# Reading a minibinder interface on a Toprim domain protein

The target is a Toprim domain-containing protein from Pseudomonadota, possibly just one domain of it. The binder is a helical minibinder of 94 residues. All structures and outcomes here are computed predictions, and none has been measured.

Target sequence: MVAKVTDARTASSLTLQITELSPTGEKLRRRLLAGYPKRGGVIRLWPDDAVTQGLAIGEGIETSLSVAHIFQPAWAAVDAGNLAALPVLPGIEALVIFADNDPAGINAARASARRWRDAERNVRIVAPRRHNDFNDVITEERTDAAA

Starting design: MSKEELAKRFENIRKLYKEANKLKDEKLFIFAYIEHNLALLEEFKIIADTEEMKKKVEEFEEKLKEVIELYNKGEISKKEAFLKLWDIKLIIFR

Co-folded model of the target and the binder:
Amino acid sequence: MVAKVTDARTASSLTLQITELSPTGEKLRRRLLAGYPKRGGVIRLWPDDAVTQGLAIGEGIETSLSVAHIFQPAWAAVDAGNLAALPVLPGIEALVIFADNDPAGINAARASARRWRDAERNVRIVAPRRHNDFNDVITEERTDAAA
Amino acid sequence: MSKEELAKRFENIRKLYKEANKLKDEKLFIFAYIEHNLALLEEFKIIADTEEMKKKVEEFEEKLKEVIELYNKGEISKKEAFLKLWDIKLIIFR
């Protein structure tokens, strides 16, 4: 799977993220295209024409895909560093951050949440359950609908 | 409601969001957002298969109906309705 990394503010192309998957869809390996910077980048999982006054962002693409159907638009931050550095975007009144449930992910989410709350935006941090019935089933239904 | 009917419903909601954004129409935006949450409710009812998840869906339904009623009565603004509707979706992730 190949995902385009674009600038969070301008949508300009920055690099590619390459995720190698098993035949069953499990993540095997993740890397970025060498020689192209990732700073300030996100992966946009939903078309901009579905833009609302809200934004959902996960640290990685799998987390963000699991929630994209429920929260639109949904982006992936590439990694914890880009999540922590997510700039406050004009026109987005509500941000939900789906943090990886580890110290680096939580710290990154808190850094972004502080910046967005200082800008008076509605911000929530969620650690999604990858194995609860709804997350697993909702992810499968979105994949089927997208096909 | 079938999966195919739900897919059409979500597609129509996406078109409403696109039109609301193009026109900068806040009334159309909140209408689309309410329709989105109503479609999600129907989807959640179909796919909920544990007692825990069914309870979350019941809570989501109760909160959704409360927000819609308040908005329709003019007791909350479009922005307040949006923020409440955004937040109640988090019930599913608890």

In the starting design, helix 2 lays Leu40 and Phe44 against target Ile70. Helix 4 sets Phe82, Trp86, Leu90 and Phe93 along a largely nonpolar surface formed by target Gly54, Leu55, Phe71, Ala94, Val96, Phe98 and Val126. Binder Asp87 forms a salt bridge with target Arg124, while helices 1 and 3 make sparser contacts.

Every replacement is in the binder. Each mutant is built from and compared with the incumbent, the best design so far, and its replacements are carried forward only if it scores higher.

## Around target His69, Gln53 and Phe134

Binder Phe10, in helix 1, rests against target His69. What does adding a hydroxyl with p.Phe10Tyr do?

Result: The mutant scores level with the starting design. Tyr10 keeps the same contact, so the hydroxyl appears to be tolerated without adding anything.

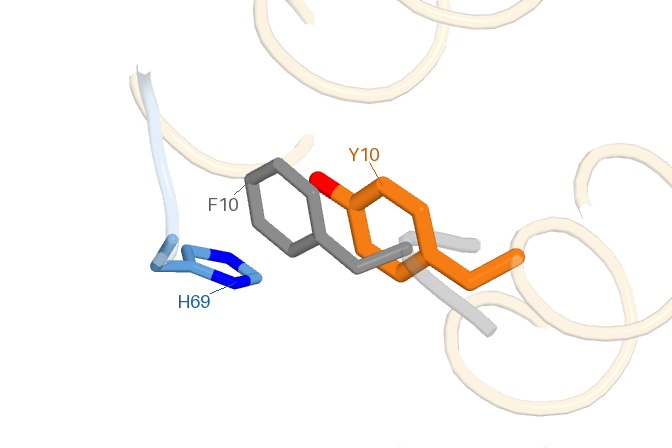
The p.Phe10Tyr replacement beside target His69, with the old side chain gray, the new one orange and target residues blue. Throughout, dashed lines are the polar contacts of just the one model drawn; the text follows the consensus of the predictions, so the two can differ.

Binder Tyr33, in helix 2, has no steady partner, and Met53, in helix 3, leans on target Phe134. How does p.Tyr33Arg/p.Met53Glu fare?

Result: It scores above the starting design and becomes the incumbent. Arg33 grazes target Gln53, Gly54 and Gln72, while Glu53 makes no lasting contact. Arginine's long polar side chain may suit the glutamines, but this pair alone cannot assign the credit.

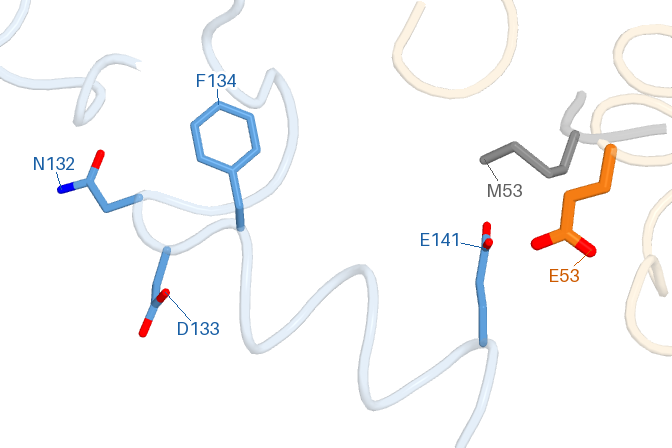
The p.Met53Glu replacement with target Asn132, Asp133, Phe134 and Glu141.

Binder His36 hydrogen-bonds to the backbone of target His69 and touches Ile70 and Gln72. Binder Phe82 covers target Gln53, Gly54 and Ala94. What follows from p.His36Gly/p.Phe82Asn?

Result: The mutant is predicted to bind worse. Gly36 loses contact, Asn82 has only a hydrogen bond to target Gln53, and the binder shifts. Lost packing at either position could be responsible, and glycine may also weaken helix 2.

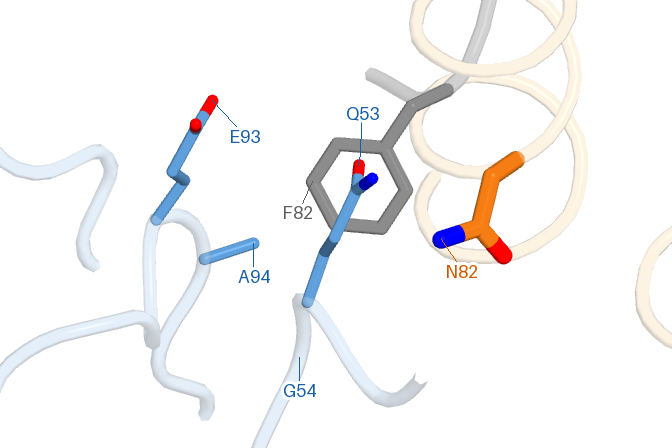
The p.Phe82Asn replacement with target Gln53, Gly54, Glu93 and Ala94.

Binder Phe29 brushes target Thr52 and Gln53. Binder Lys89 lies along target Ile70 and Phe71, hydrogen-bonding to the Ile70 backbone. What is the effect of p.Phe29Gln/p.Lys89Phe?

Result: The score is about the same. Gln29 hydrogen-bonds to target Thr52. Phe89 gives up the backbone bond and reaches target Asn135, while binder Phe93 loses target Val67, Ile70 and Phe71. Gains and losses may cancel.

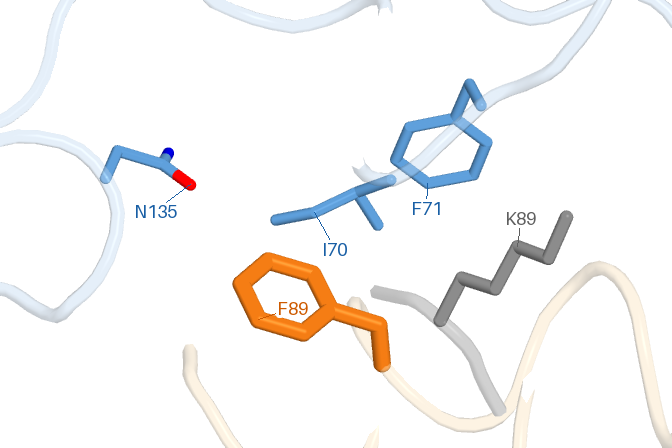
The p.Lys89Phe replacement with target Ile70, Phe71 and Asn135.

Binder Lys3 has no steady contact in the incumbent, and Leu83 meets target Asn122. Does p.Lys3Arg/p.Leu83Ile change anything?

Result: The mutant ties with the incumbent. Arg3 also finds no partner and Ile83 still meets target Asn122, as might be expected of replacements that preserve charge and nonpolar bulk.

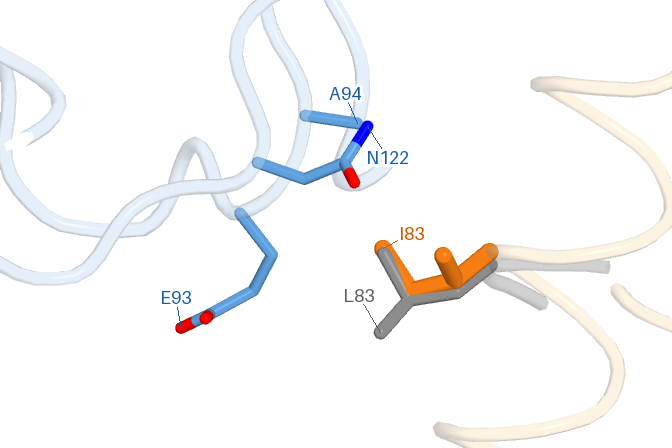
The p.Leu83Ile replacement with target Glu93, Ala94 and Asn122.

## Helix 4 and the target's strands

Binder Leu40 sits on target Ile70, and binder Leu90 lies against target Phe71 and Arg124. How does p.Leu40Glu/p.Leu90Gln compare?

Result: It scores far below the incumbent, and no reliable binding pose emerges. There are no contacts to interpret, but burying polar groups against nonpolar side chains is probably costly. Either replacement, or both, could be the cause.

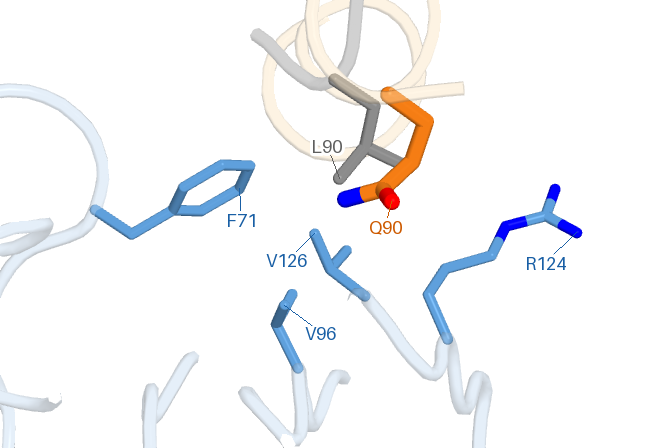
The p.Leu90Gln replacement with target Phe71, Val96, Arg124 and Val126.

Binder Asp87 pairs with target Arg124. What happens when p.Asp87Glu lengthens the acid?

Result: Predicted binding is essentially unchanged. Glu87 retains the salt bridge and hydrogen-bonds to target Asn122. The flexible arginine can apparently accommodate either length.

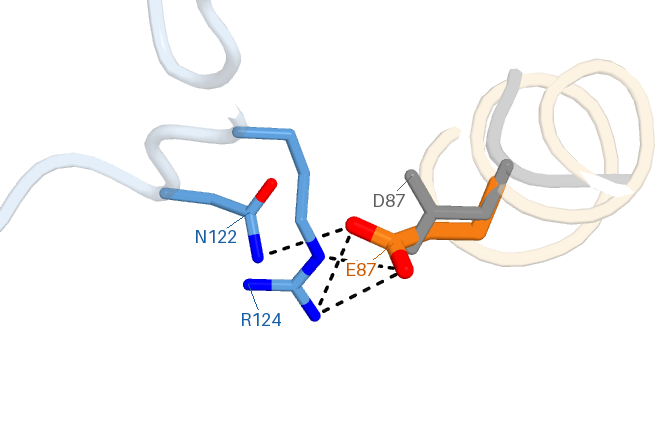
The p.Asp87Glu replacement with target Asn122 and Arg124.

Binder Trp86 spans target Gly54, Leu55, Phe71, Ala94 and Val96, near where Lys89 meets target Ile70 and Phe71. What comes of p.Trp86Leu/p.Lys89Phe?

Result: The mutant is far inferior by the score. Leu86 reaches only target Phe71 and Val96, Phe89 lacks the backbone bond, and the binder moves. Since Phe89 was tolerated alongside Gln29, losing the broad indole ring is the likelier cause, though it is not tested alone.

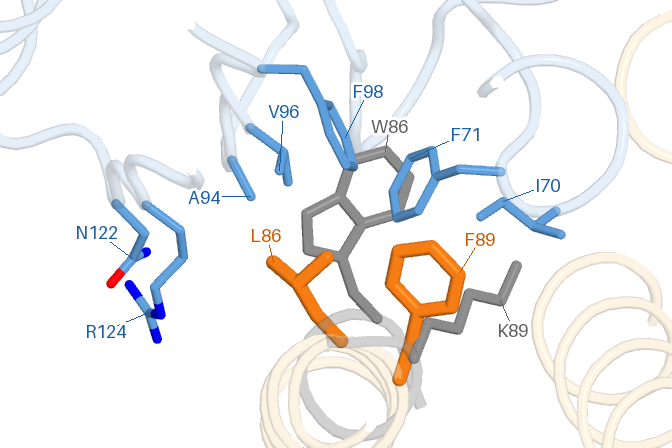
The p.Trp86Leu/p.Lys89Phe replacements with target Ile70, Phe71, Ala94, Val96, Phe98, Asn122 and Arg124.

Binder Phe82 lies over target Gln53, Gly54 and Ala94, and Asp87 holds the salt bridge to target Arg124. Where does p.Phe82Arg/p.Asp87Ser land?

Result: Far below the incumbent by the score. The binder settles differently, with Arg82 on target Thr52 and Ser87 unpartnered. Both the aromatic cover and the charge pair are gone, and their shares cannot be separated. Both mutants lacking Phe82 shift and score lower, which suggests that the ring helps seat helix 4.

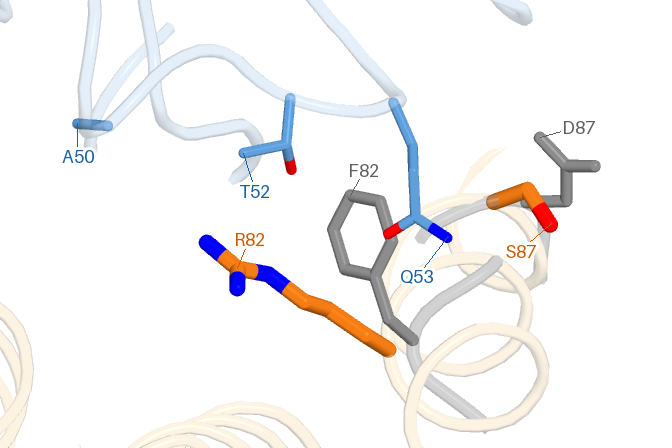
The p.Phe82Arg/p.Asp87Ser replacements with target Ala50, Thr52 and Gln53, the old binder laid onto the new pose.

## Around target Ile70 and Trp46

Binder His36 touches target Ile70 and Gln72 and bonds to the backbone of target His69. How does the nonpolar replacement p.His36Leu perform?

Result: It scores on a par with the incumbent. Leu36 only skims target Ile70 and Gln72, so the hydrogen bond seems dispensable. The earlier drop with p.His36Gly/p.Phe82Asn more likely came from glycine itself or from position 82.

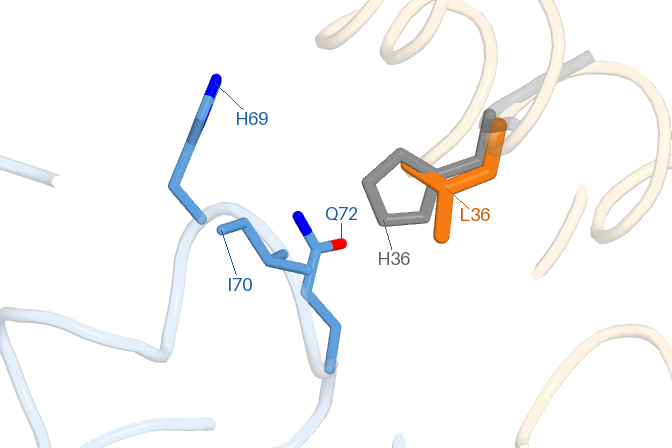
The p.His36Leu replacement with target His69, Ile70 and Gln72.

Binder Lys89 contacts target Ile70 and Phe71, and its neighbor Leu90 contacts target Phe71 and Arg124. What does p.Lys89Phe/p.Leu90Ile do?

Result: The mutant is predicted to bind much worse. Ile90 loses target Phe71, Phe89 lacks the backbone bond, and binder Phe93 parts from target Val67 and Ile70. Isoleucine branches closer to the backbone than leucine and may fit poorly here, although the fault could lie in its combination with Phe89.

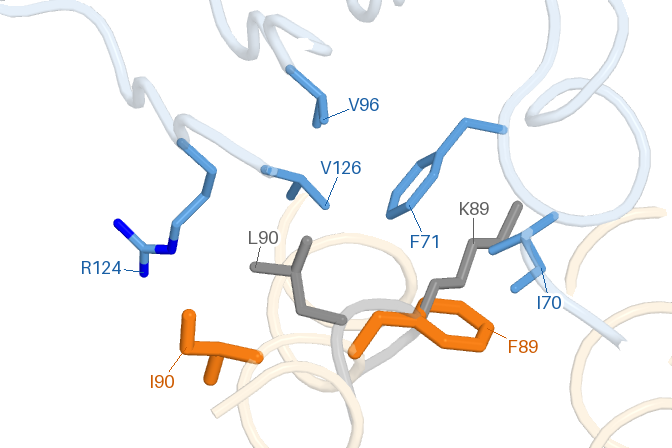
The p.Lys89Phe/p.Leu90Ile replacements with target Ile70, Phe71, Val96, Arg124 and Val126.

In helix 1, binder Phe10 touches target His69 and binder Arg14 touches target Trp46. What is the outcome of p.Phe10Tyr/p.Arg14Tyr?

Result: The score hardly moves. Tyr14 spreads across target Trp46, Pro47 and Ala50, while Tyr10 only grazes target His69. Extra contact at this edge does not appear to pay.

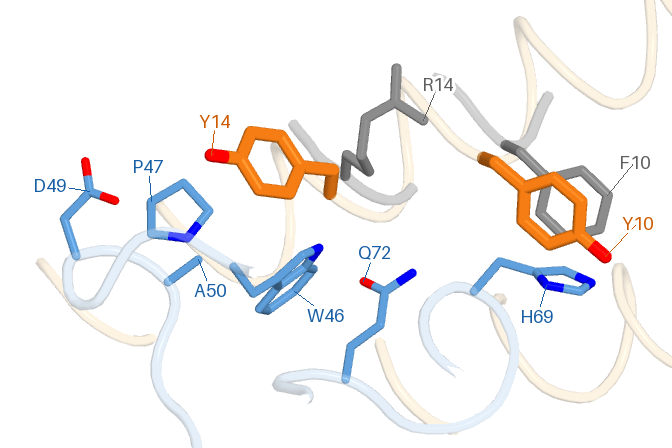
The p.Phe10Tyr/p.Arg14Tyr replacements with target Trp46, Pro47, Asp49, Ala50, His69 and Gln72.

Binder Leu40 rests on target Ile70. How does the larger side chain of p.Leu40Trp fare?

Result: It scores far below the incumbent. Trp40 still meets target Ile70, but binder Lys89 no longer lies against that residue. The contacts explain little of so large a drop, though crowding between helices 2 and 4 is plausible. Being nonpolar is evidently not enough here.

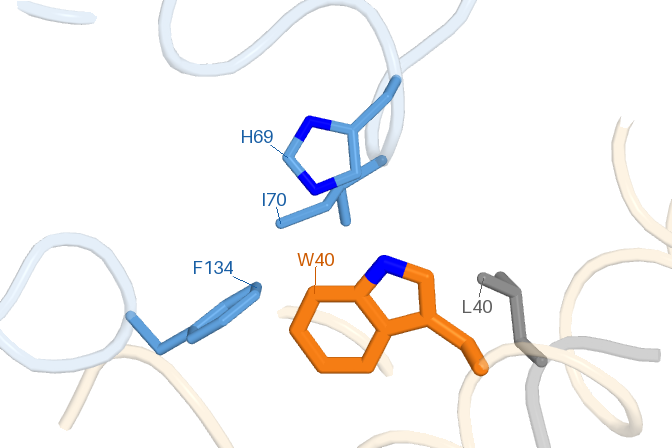
The p.Leu40Trp replacement with target His69, Ile70 and Phe134.

Binder Arg33 lightly touches target Gln53, Gly54 and Gln72. What difference does p.Arg33His make?

Result: The mutant and the incumbent score alike. His33 settles against target Thr52, and binder Lys18 gains a salt bridge to target Asp49. Arginine's length and full charge do not seem to be required.

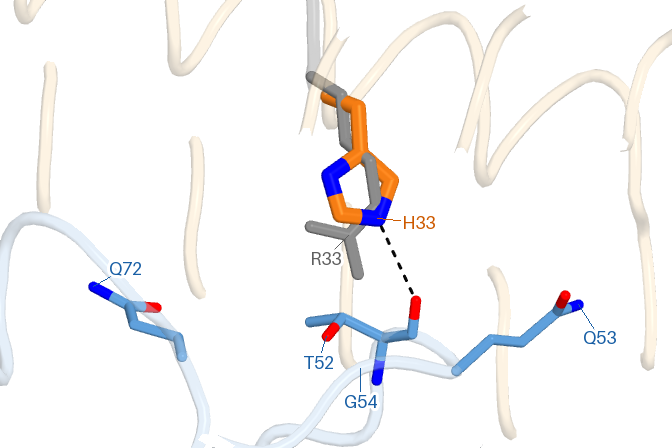
The p.Arg33His replacement with target Thr52, Gln53, Gly54 and Gln72.

Binder Phe44, one turn beyond Leu40, also contacts target Ile70. What does p.Phe44Trp bring?

Result: There is no clear change in the score. Trp44 extends to target Phe134, while binder Phe93 loses target Phe71. Position 44 seems to have room for a bulky ring that position 40 lacks.

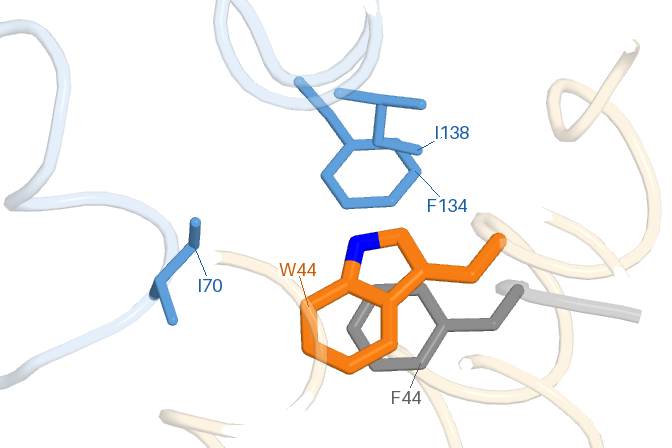
The p.Phe44Trp replacement with target Ile70, Phe134 and Ile138.

## The rim of the site

Binder Glu53 has no steady contact in the incumbent. What happens when p.Glu53Met restores the starting residue?

Result: The score stays about even, and Met53 finds no steady partner either. This mutant differs from the starting design only by Arg33, so the earlier gain most likely came from p.Tyr33Arg.

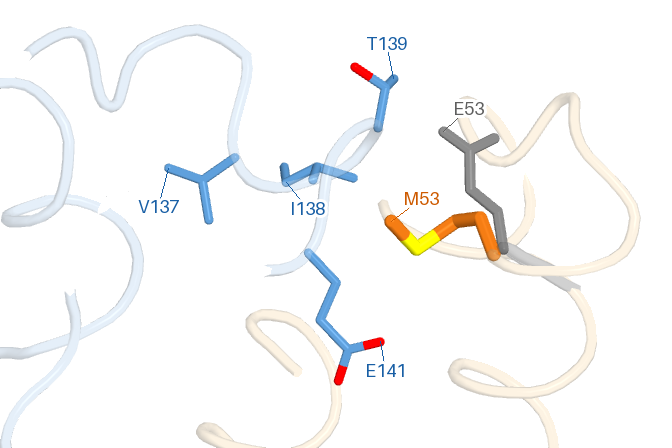
The p.Glu53Met replacement with target Val137, Ile138, Thr139 and Glu141.

Binder Asn21, in helix 1, skims target Asp48, Ala50, Val51 and Thr52. What does the positive charge of p.Asn21Lys do?

Result: The mutant is predicted to bind about as well as the incumbent. Lys21 lies against target Ala50 and forms no salt bridge with the nearby aspartates, which may be why the charge adds nothing.

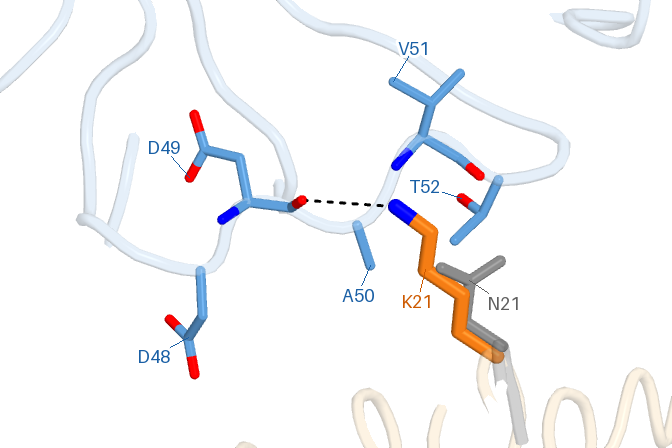
The p.Asn21Lys replacement with target Asp48, Asp49, Ala50, Val51 and Thr52.

Binder Phe29, in helix 2, makes glancing contact with target Thr52 and Gln53. How does p.Phe29Leu compare?

Result: It is superior by the score and becomes the incumbent. Leu29 sits against target Gln53. Elsewhere, binder Lys79 rests on target Glu93 and binder Asp87 hydrogen-bonds to target Asn122, but both contacts also occur in mutants that only tie. A compact nonpolar side chain may simply fit this loop better than the ring.

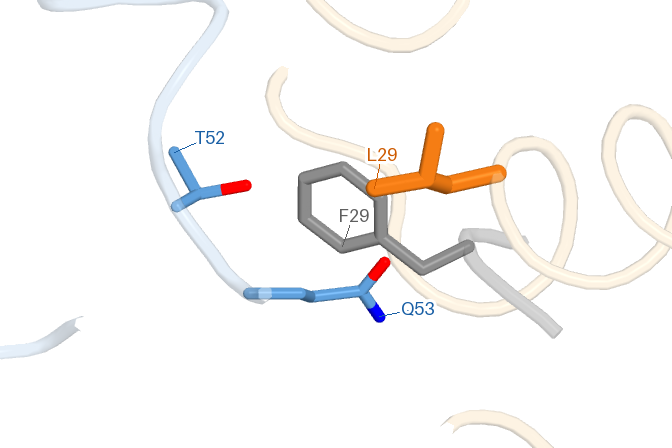
The p.Phe29Leu replacement with target Thr52 and Gln53.

## The whole interface

The best design overall carries p.Phe29Leu/p.Tyr33Arg/p.Met53Glu and scores far above the starting design.

Final design: MSKEELAKRFENIRKLYKEANKLKDEKLLIFARIEHNLALLEEFKIIADTEEEKKKVEEFEEKLKEVIELYNKGEISKKEAFLKLWDIKLIIFR

Its interface is predicted with confidence. In this model, binder Arg33 hydrogen-bonds to target Gln53 and the backbone of target Gln72, and binder Glu53 touches target Phe134.

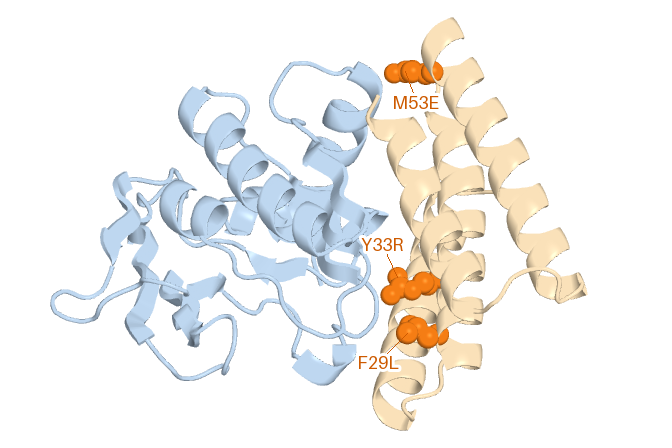
The final complex, with the target pale blue, the binder pale orange and side chains that differ from the start as orange spheres.

## What this target wants

The predictions favor a nonpolar core of closely fitted shapes. On binder helix 4, that means Phe82 over target Gly54 and Ala94, a broad Trp86 reaching target Leu55, Phe71 and Val96, and Leu90 against target Phe71. This evidence comes from paired replacements. Binder Phe93 also packs widely but is never varied. On helix 2, Leu40 suits target Ile70, with either phenylalanine or tryptophan at position 44.

Around the core, the predictions favor binder Leu29 beside target Gln53, arginine or histidine at 33, and an acid at 87 facing target Arg124. Lys89 is the safer choice at its position, since no mutant with Phe89 scores higher. Binder positions 3, 10, 14, 21, 53 and 83 tolerate the replacements tried, and position 36 accepts leucine.

The predictions argue against tryptophan at binder position 40 and, less directly, against polar side chains at 40, 82 or 90, a smaller one at 86, isoleucine at 90 and glycine at 36.